# Side-chain substitutions in a nanobody against a heavy-metal-associated domain-containing protein

The starting design is a nanobody (VHH) modelled against a helical face of a heavy-metal-associated domain-containing protein from an unclassified Campylobacter. Every structure and outcome described here is computed, and none rests on a binding measurement.

Target sequence: MRKILLLSLVCGALFAQREIEIQVGKIHCNLCAASIKFALQKCEGVISVEAKEGEKKAVVIAEDSADTNAMIEALKNAKYEKAKILSIKQK

Starting design: DVQLVESGGGLVQPGGSLRLSCAASGRTSSILVLGWFRQAPGKEREFIGAIDWSDGDTYYALSEYGRFTISRDNSKNTLYLQMNSLRPEDTAVYYCAAKAASPDEDADDKDYWGQGTLVTVSS

Residues are numbered sequentially along each chain, not by an antibody scheme. The binder surrounds target F38 with V33 from CDR1 and with D52, D57 and Y59 from CDR2. V33 also meets target S35, Y59 lies against target K37, and D52 and D55 form salt bridges with target K42. Toward the other end of the site, binder framework residues F37 and F47 rest on target N30, with F37 also reaching target L31. From CDR3, K99 lies across target L31, C32 and S35.

Each round makes one substitution in the template, the best design so far, and compares the variant with it.

Round 1. D57N leaves predicted binding about the same. In CDR2, the aspartate rests against target F38, whereas the similarly sized, neutral asparagine only grazes the ring. Neither the charge nor the closer contact appears essential here, and the starting design remains the template.

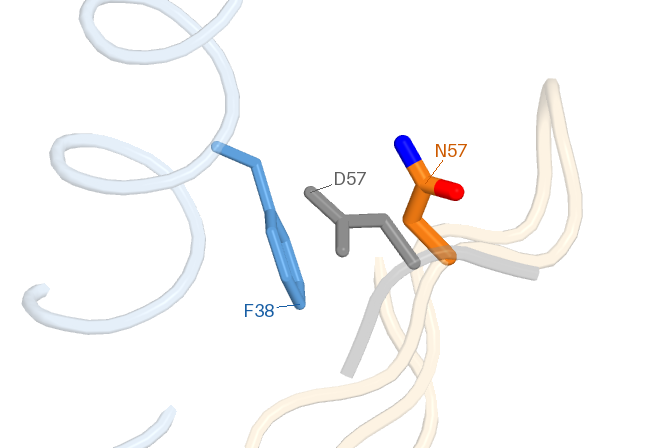
Binder substitution D57N is shown beside target F38, with the old side chain in gray, the new one in orange and the target residue in blue. These views use one predicted model apiece and draw its polar contacts as dashes; some don't hold up in repeat predictions, and the text doesn't count them.

Round 2. D57T gives neither a better nor a poorer predicted binder. Threonine, neutral and branched close to the backbone, keeps the contact that aspartate makes with target F38, although the binder shifts on the target. Position 57 seems to accept several small polar side chains. The template keeps D57.

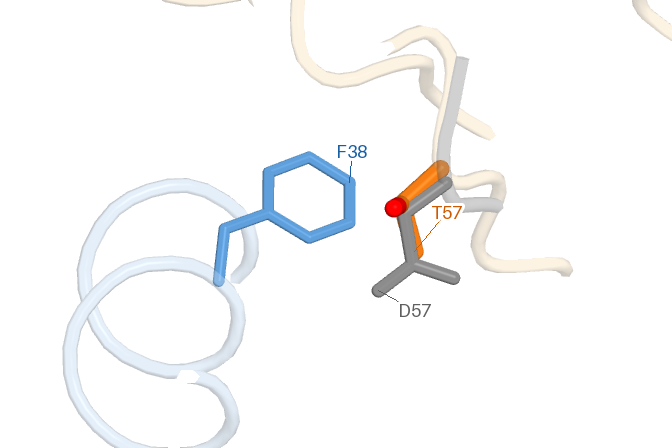
Binder substitution D57T is shown with target F38.

Round 3. With T58L, predicted binding is essentially unchanged. This CDR2 threonine has only a glancing contact with target F38, and the same is true of leucine. The added hydrophobic surface presumably finds little to cover, and the substitution is not kept.

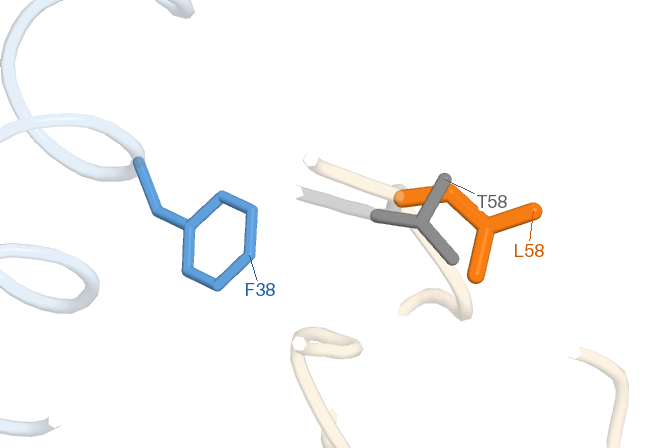
Target F38 is drawn alongside binder substitution T58L.

Round 4. The D104E variant is about level with the template as a predicted binder. The substitution lengthens an acidic CDR3 side chain by a methylene group, but neither version holds a consistent contact with the target. There is apparently no interaction for the extra reach to improve, and D104 stays.

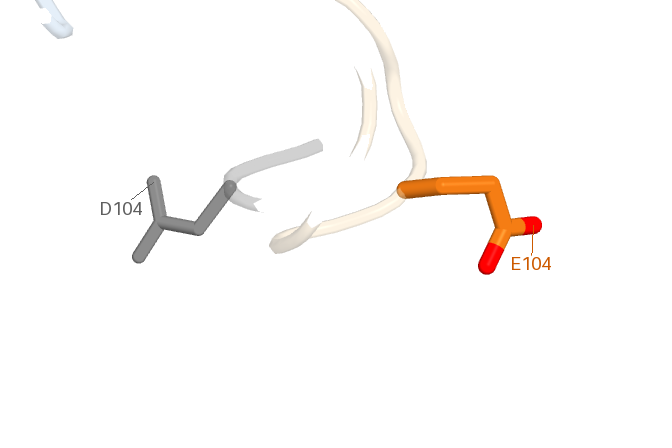
Binder substitution D104E is shown with the old binder laid onto the new pose and no target residue near enough to draw.

Round 5. D55P makes a poorer predicted binder. The aspartate in CDR2 forms a salt bridge with target K42, while the proline variant cannot be placed reliably on the target. Proline removes the negative charge and restricts the backbone, so either lost charge pairing or a distorted loop could be responsible. The template retains D55.

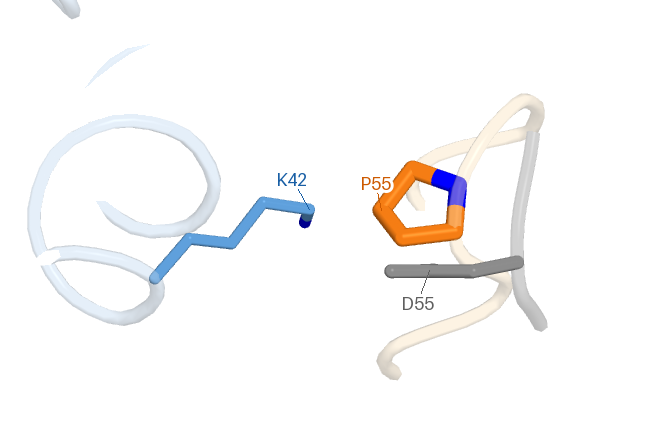
Binder substitution D55P is shown with target K42, the variant laid onto the earlier design's pose.

Round 6. L34M makes a better predicted binder. Both leucine and methionine at this CDR1 position only brush target L31, so the contacts do not explain the gain. The flexible, unbranched methionine may fit better within the nanobody itself, though that is conjecture. The L34M variant becomes the template.

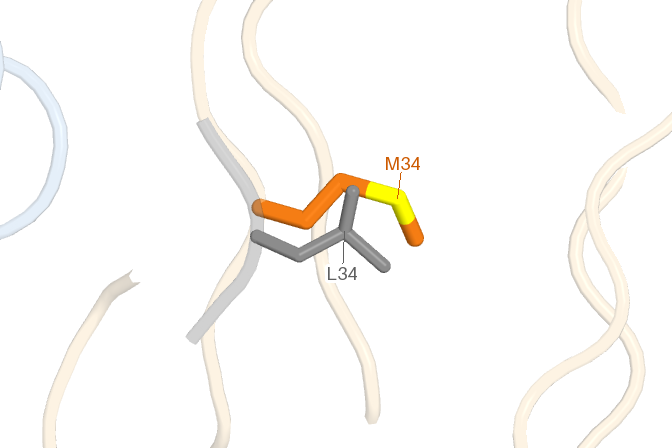
Binder substitution L34M is shown with no target residue near enough to draw.

Round 7. A far poorer predicted binder results from G35F. The CDR1 glycine makes only marginal contact with target L31, and with phenylalanine in its place the model finds no dependable binding arrangement. Glycine has no side chain, and a large ring may take up room needed by the target helix or by neighbouring binder residues. G35 is retained.

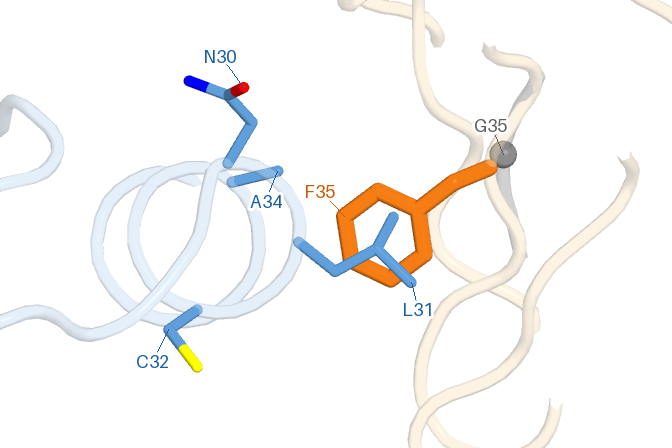
Binder substitution G35F is shown with target N30, L31, C32 and A34, the variant laid onto the earlier design's pose.

Round 8. The V33S variant is a far poorer predicted binder and is set aside. Valine in CDR1 sits against target S35 and F38, but the placement of the serine variant is too uncertain to assign contacts. Serine is smaller and polar, and it probably cannot replace the nonpolar surface that valine presents to the aromatic ring.

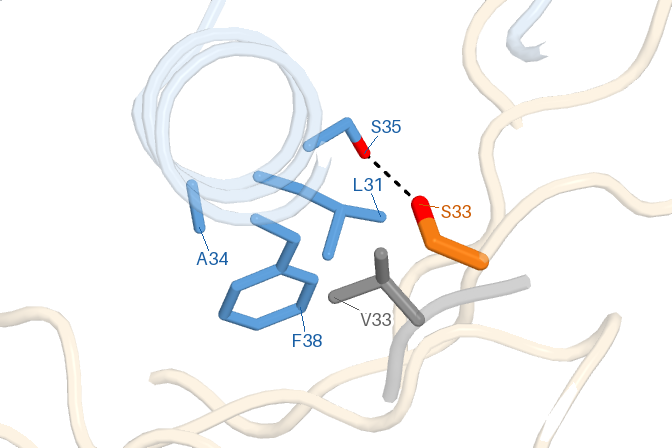
Binder substitution V33S is shown among target L31, A34, S35 and F38.

Round 9. Y59R has little effect on predicted binding. In the current template, this CDR2 tyrosine lies against target K37 and F38 and forms a hydrogen bond to K37. Arginine keeps the packing, but loses the hydrogen bond and brings a positive charge near the lysine. The even result suggests that covering this surface matters more than the polar details. Y59 stays in the template.

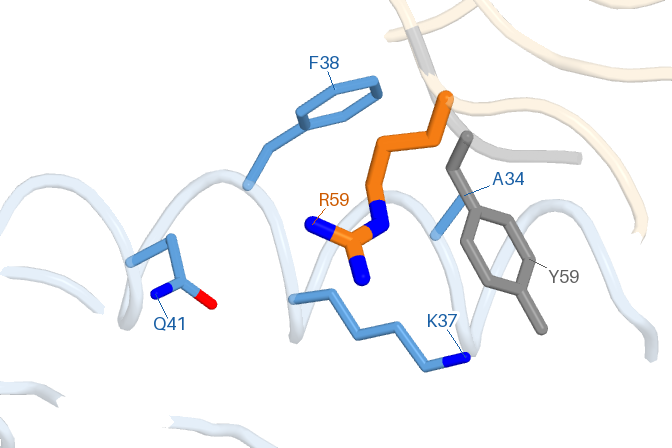
Binder substitution Y59R is shown with target A34, K37, F38 and Q41.

Round 10. G35V yields a much poorer predicted binder. Where the glycine just reaches target L31, the valine variant has no reliable position on the target. Valine is considerably smaller than phenylalanine, yet both are costly, which suggests very little spare room or a backbone that needs glycine. The template again keeps G35.

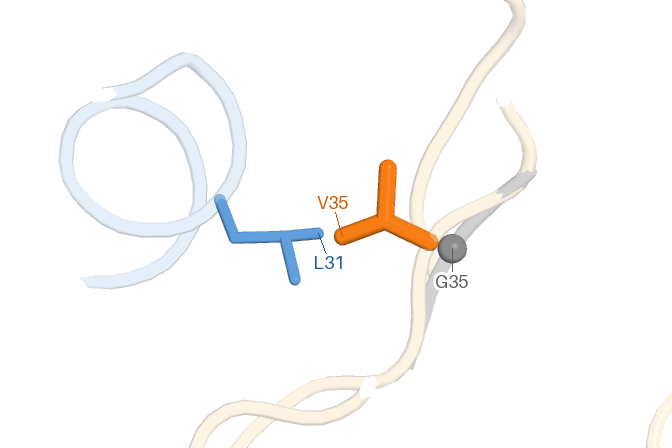
Binder substitution G35V is shown with target L31, the variant laid onto the earlier design's pose.

Round 11. K99L yields a much better predicted binder. The CDR3 lysine lies on target L31, C32 and S35, and leucine keeps the contacts with L31 and C32. Elsewhere, binder V33 and F47 now meet target L31, and binder D109 gains a salt bridge with target K79. Burying a charge against leucine and cysteine is generally unfavorable, so an aliphatic side chain probably removes that cost and lets the surrounding interface settle. K99L joins L34M in the template.

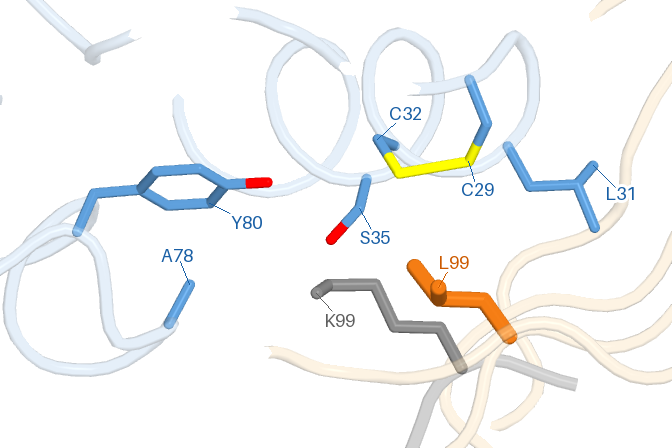
Binder substitution K99L is shown among target C29, L31, C32, S35, A78 and Y80.

Round 12. After D109P, the design is about as good a predicted binder as before. This CDR3 position gives up its salt bridge with target K79, and proline instead rests against target K79 and Y80. Binder V33 also loses its contact with target L31, as does binder Y59 with target K37. The new packing may roughly offset these losses. D109 is retained.

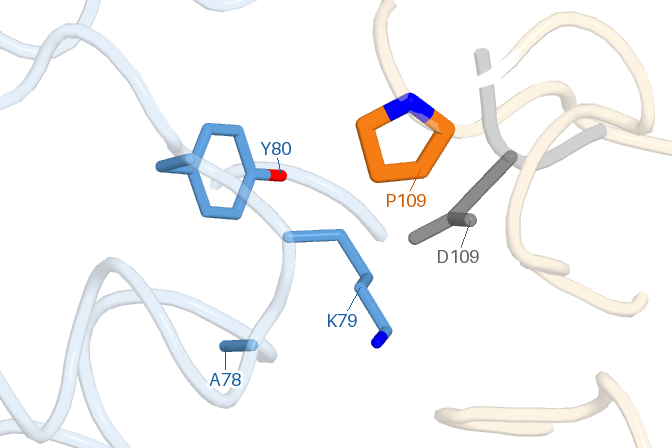
Binder substitution D109P is shown beside target A78, K79 and Y80.

Round 13. The D52N variant is a poorer predicted binder. Asparagine preserves this CDR2 position's contact with target F38 but not its salt bridge with target K42, and binder F47 loses its packing against target L31. Because the two side chains are nearly the same shape, the missing charge is the likely cause. The same exchange makes little difference at binder position 57, where the starting design has no salt bridge to lose. The template keeps D52.

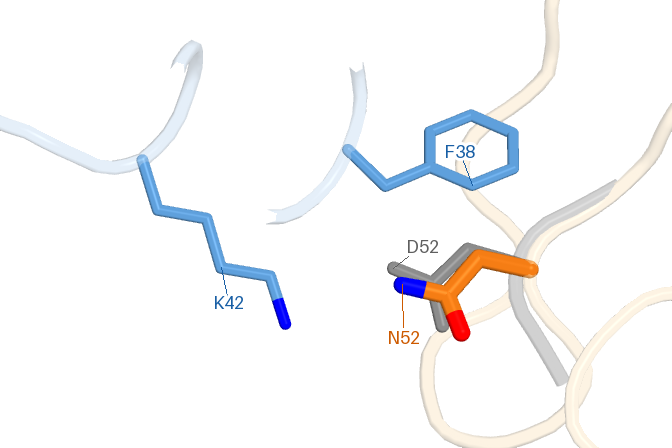
Binder substitution D52N is shown with target F38 and K42.

Round 14. D111V produces a better predicted binder. The CDR3 aspartate scarcely reaches target C29, a loop residue just ahead of the helix, whereas valine sits against it. A compact nonpolar side chain plausibly suits the cysteine better than a carboxylate, which prefers to stay in water. The template now carries L34M, K99L and D111V.

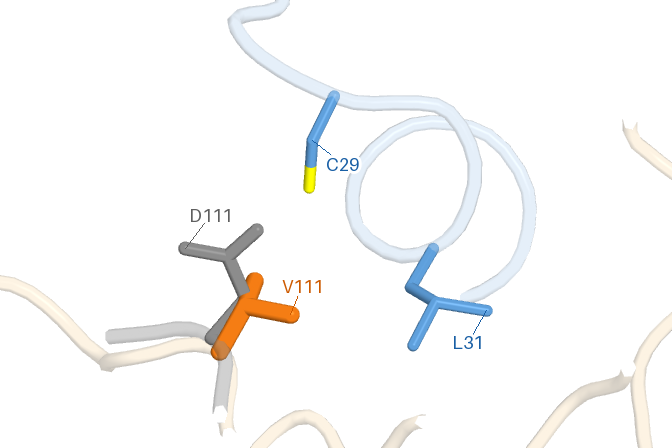
Binder substitution D111V is shown with target C29 and L31.

Round 15. With L99W, the design becomes a far poorer predicted binder. Tryptophan meets target L31 and C32, as leucine does. Binder L32 gains a contact with target A78 and binder A101 with target K79, while binder Y59 loses its packing against target K37. These changes do not readily explain so large a drop, but the bulky, rigid ring may force a less favorable fit. L99 stays.

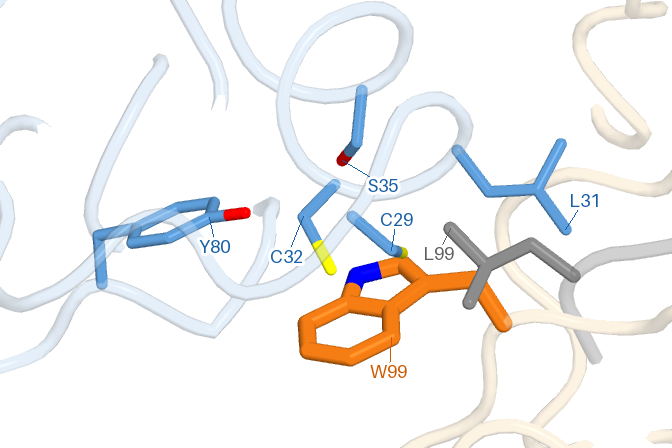
Binder substitution L99W is shown among target C29, L31, C32, S35 and Y80.

Round 16. V33L gives a much poorer predicted binder. Valine in the current template rests on target S35 and F38, and leucine additionally reaches target L31 and A34. Touching more of the target need not mean fitting it better, and the longer side chain may crowd the helix. Together with the serine result, this suggests a space closely matched to valine, which is retained.

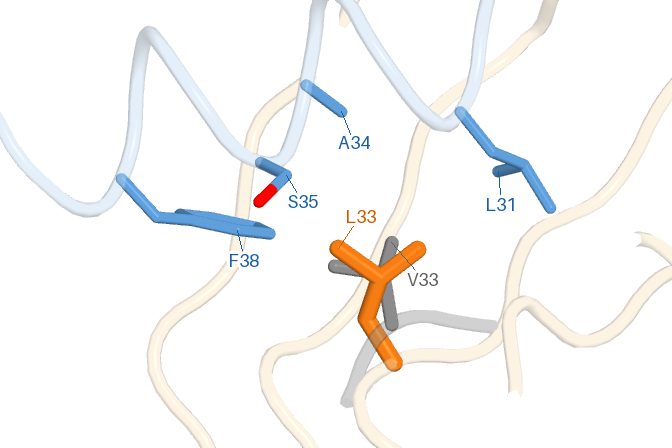
Binder substitution V33L is shown among target L31, A34, S35 and F38.

Round 17. E105H makes no appreciable difference to predicted binding. The CDR3 glutamate skims target K79, and histidine skims target E81 instead. Both appear too peripheral for their chemistry to matter much, and the template is unchanged.

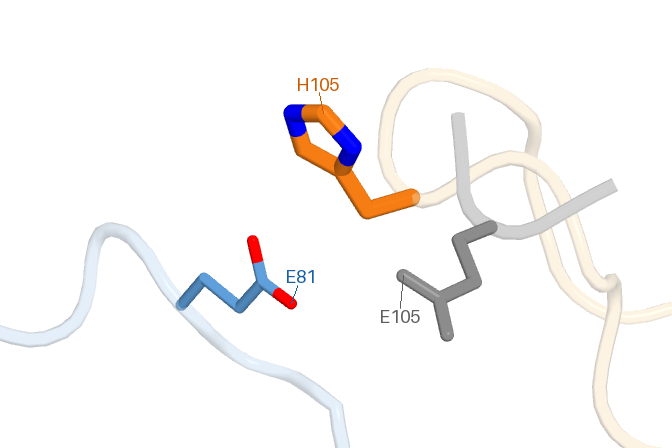
Binder substitution E105H is shown with target E81, the old binder laid onto the new pose.

The best design of the series carries L34M, K99L and D111V. It is a far better predicted binder than the starting design, and its interface is modelled with confidence.

Final design: DVQLVESGGGLVQPGGSLRLSCAASGRTSSILVMGWFRQAPGKEREFIGAIDWSDGDTYYALSEYGRFTISRDNSKNTLYLQMNSLRPEDTAVYYCAALAASPDEDADDKVYWGQGTLVTVSS

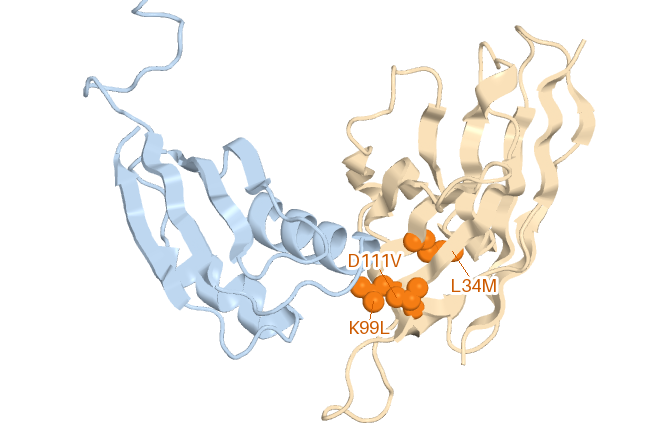
The whole final complex is shown with the target in pale blue, the binder in pale orange and the side chains that differ from the start as orange spheres.

Against this target, the predictions favor nonpolar side chains of moderate size over target C29, L31 and C32, namely leucine at binder position 99 and valine at 111. Binder F37 and F47 cover the adjoining target N30 and L31, although no round varies them. Along the helix, the preference is for valine at binder position 33, against target S35 and F38, and for glycine at binder position 35. Between them, methionine is favored over leucine for reasons the contacts leave open.

Near target K42, the predictions favor aspartate at binder positions 52 and 55. Binder D57 also pairs with that lysine in the final model, though it is replaceable in the starting design. Binder positions 59 and 109 contact the target yet tolerate the alternatives tried, as do the peripheral positions 58, 104 and 105. For predicted affinity, the binder choices to avoid are lysine or tryptophan at 99, serine or leucine at 33, added bulk at 35, and substitutions at 52 or 55 that give up the charge pairing with target K42.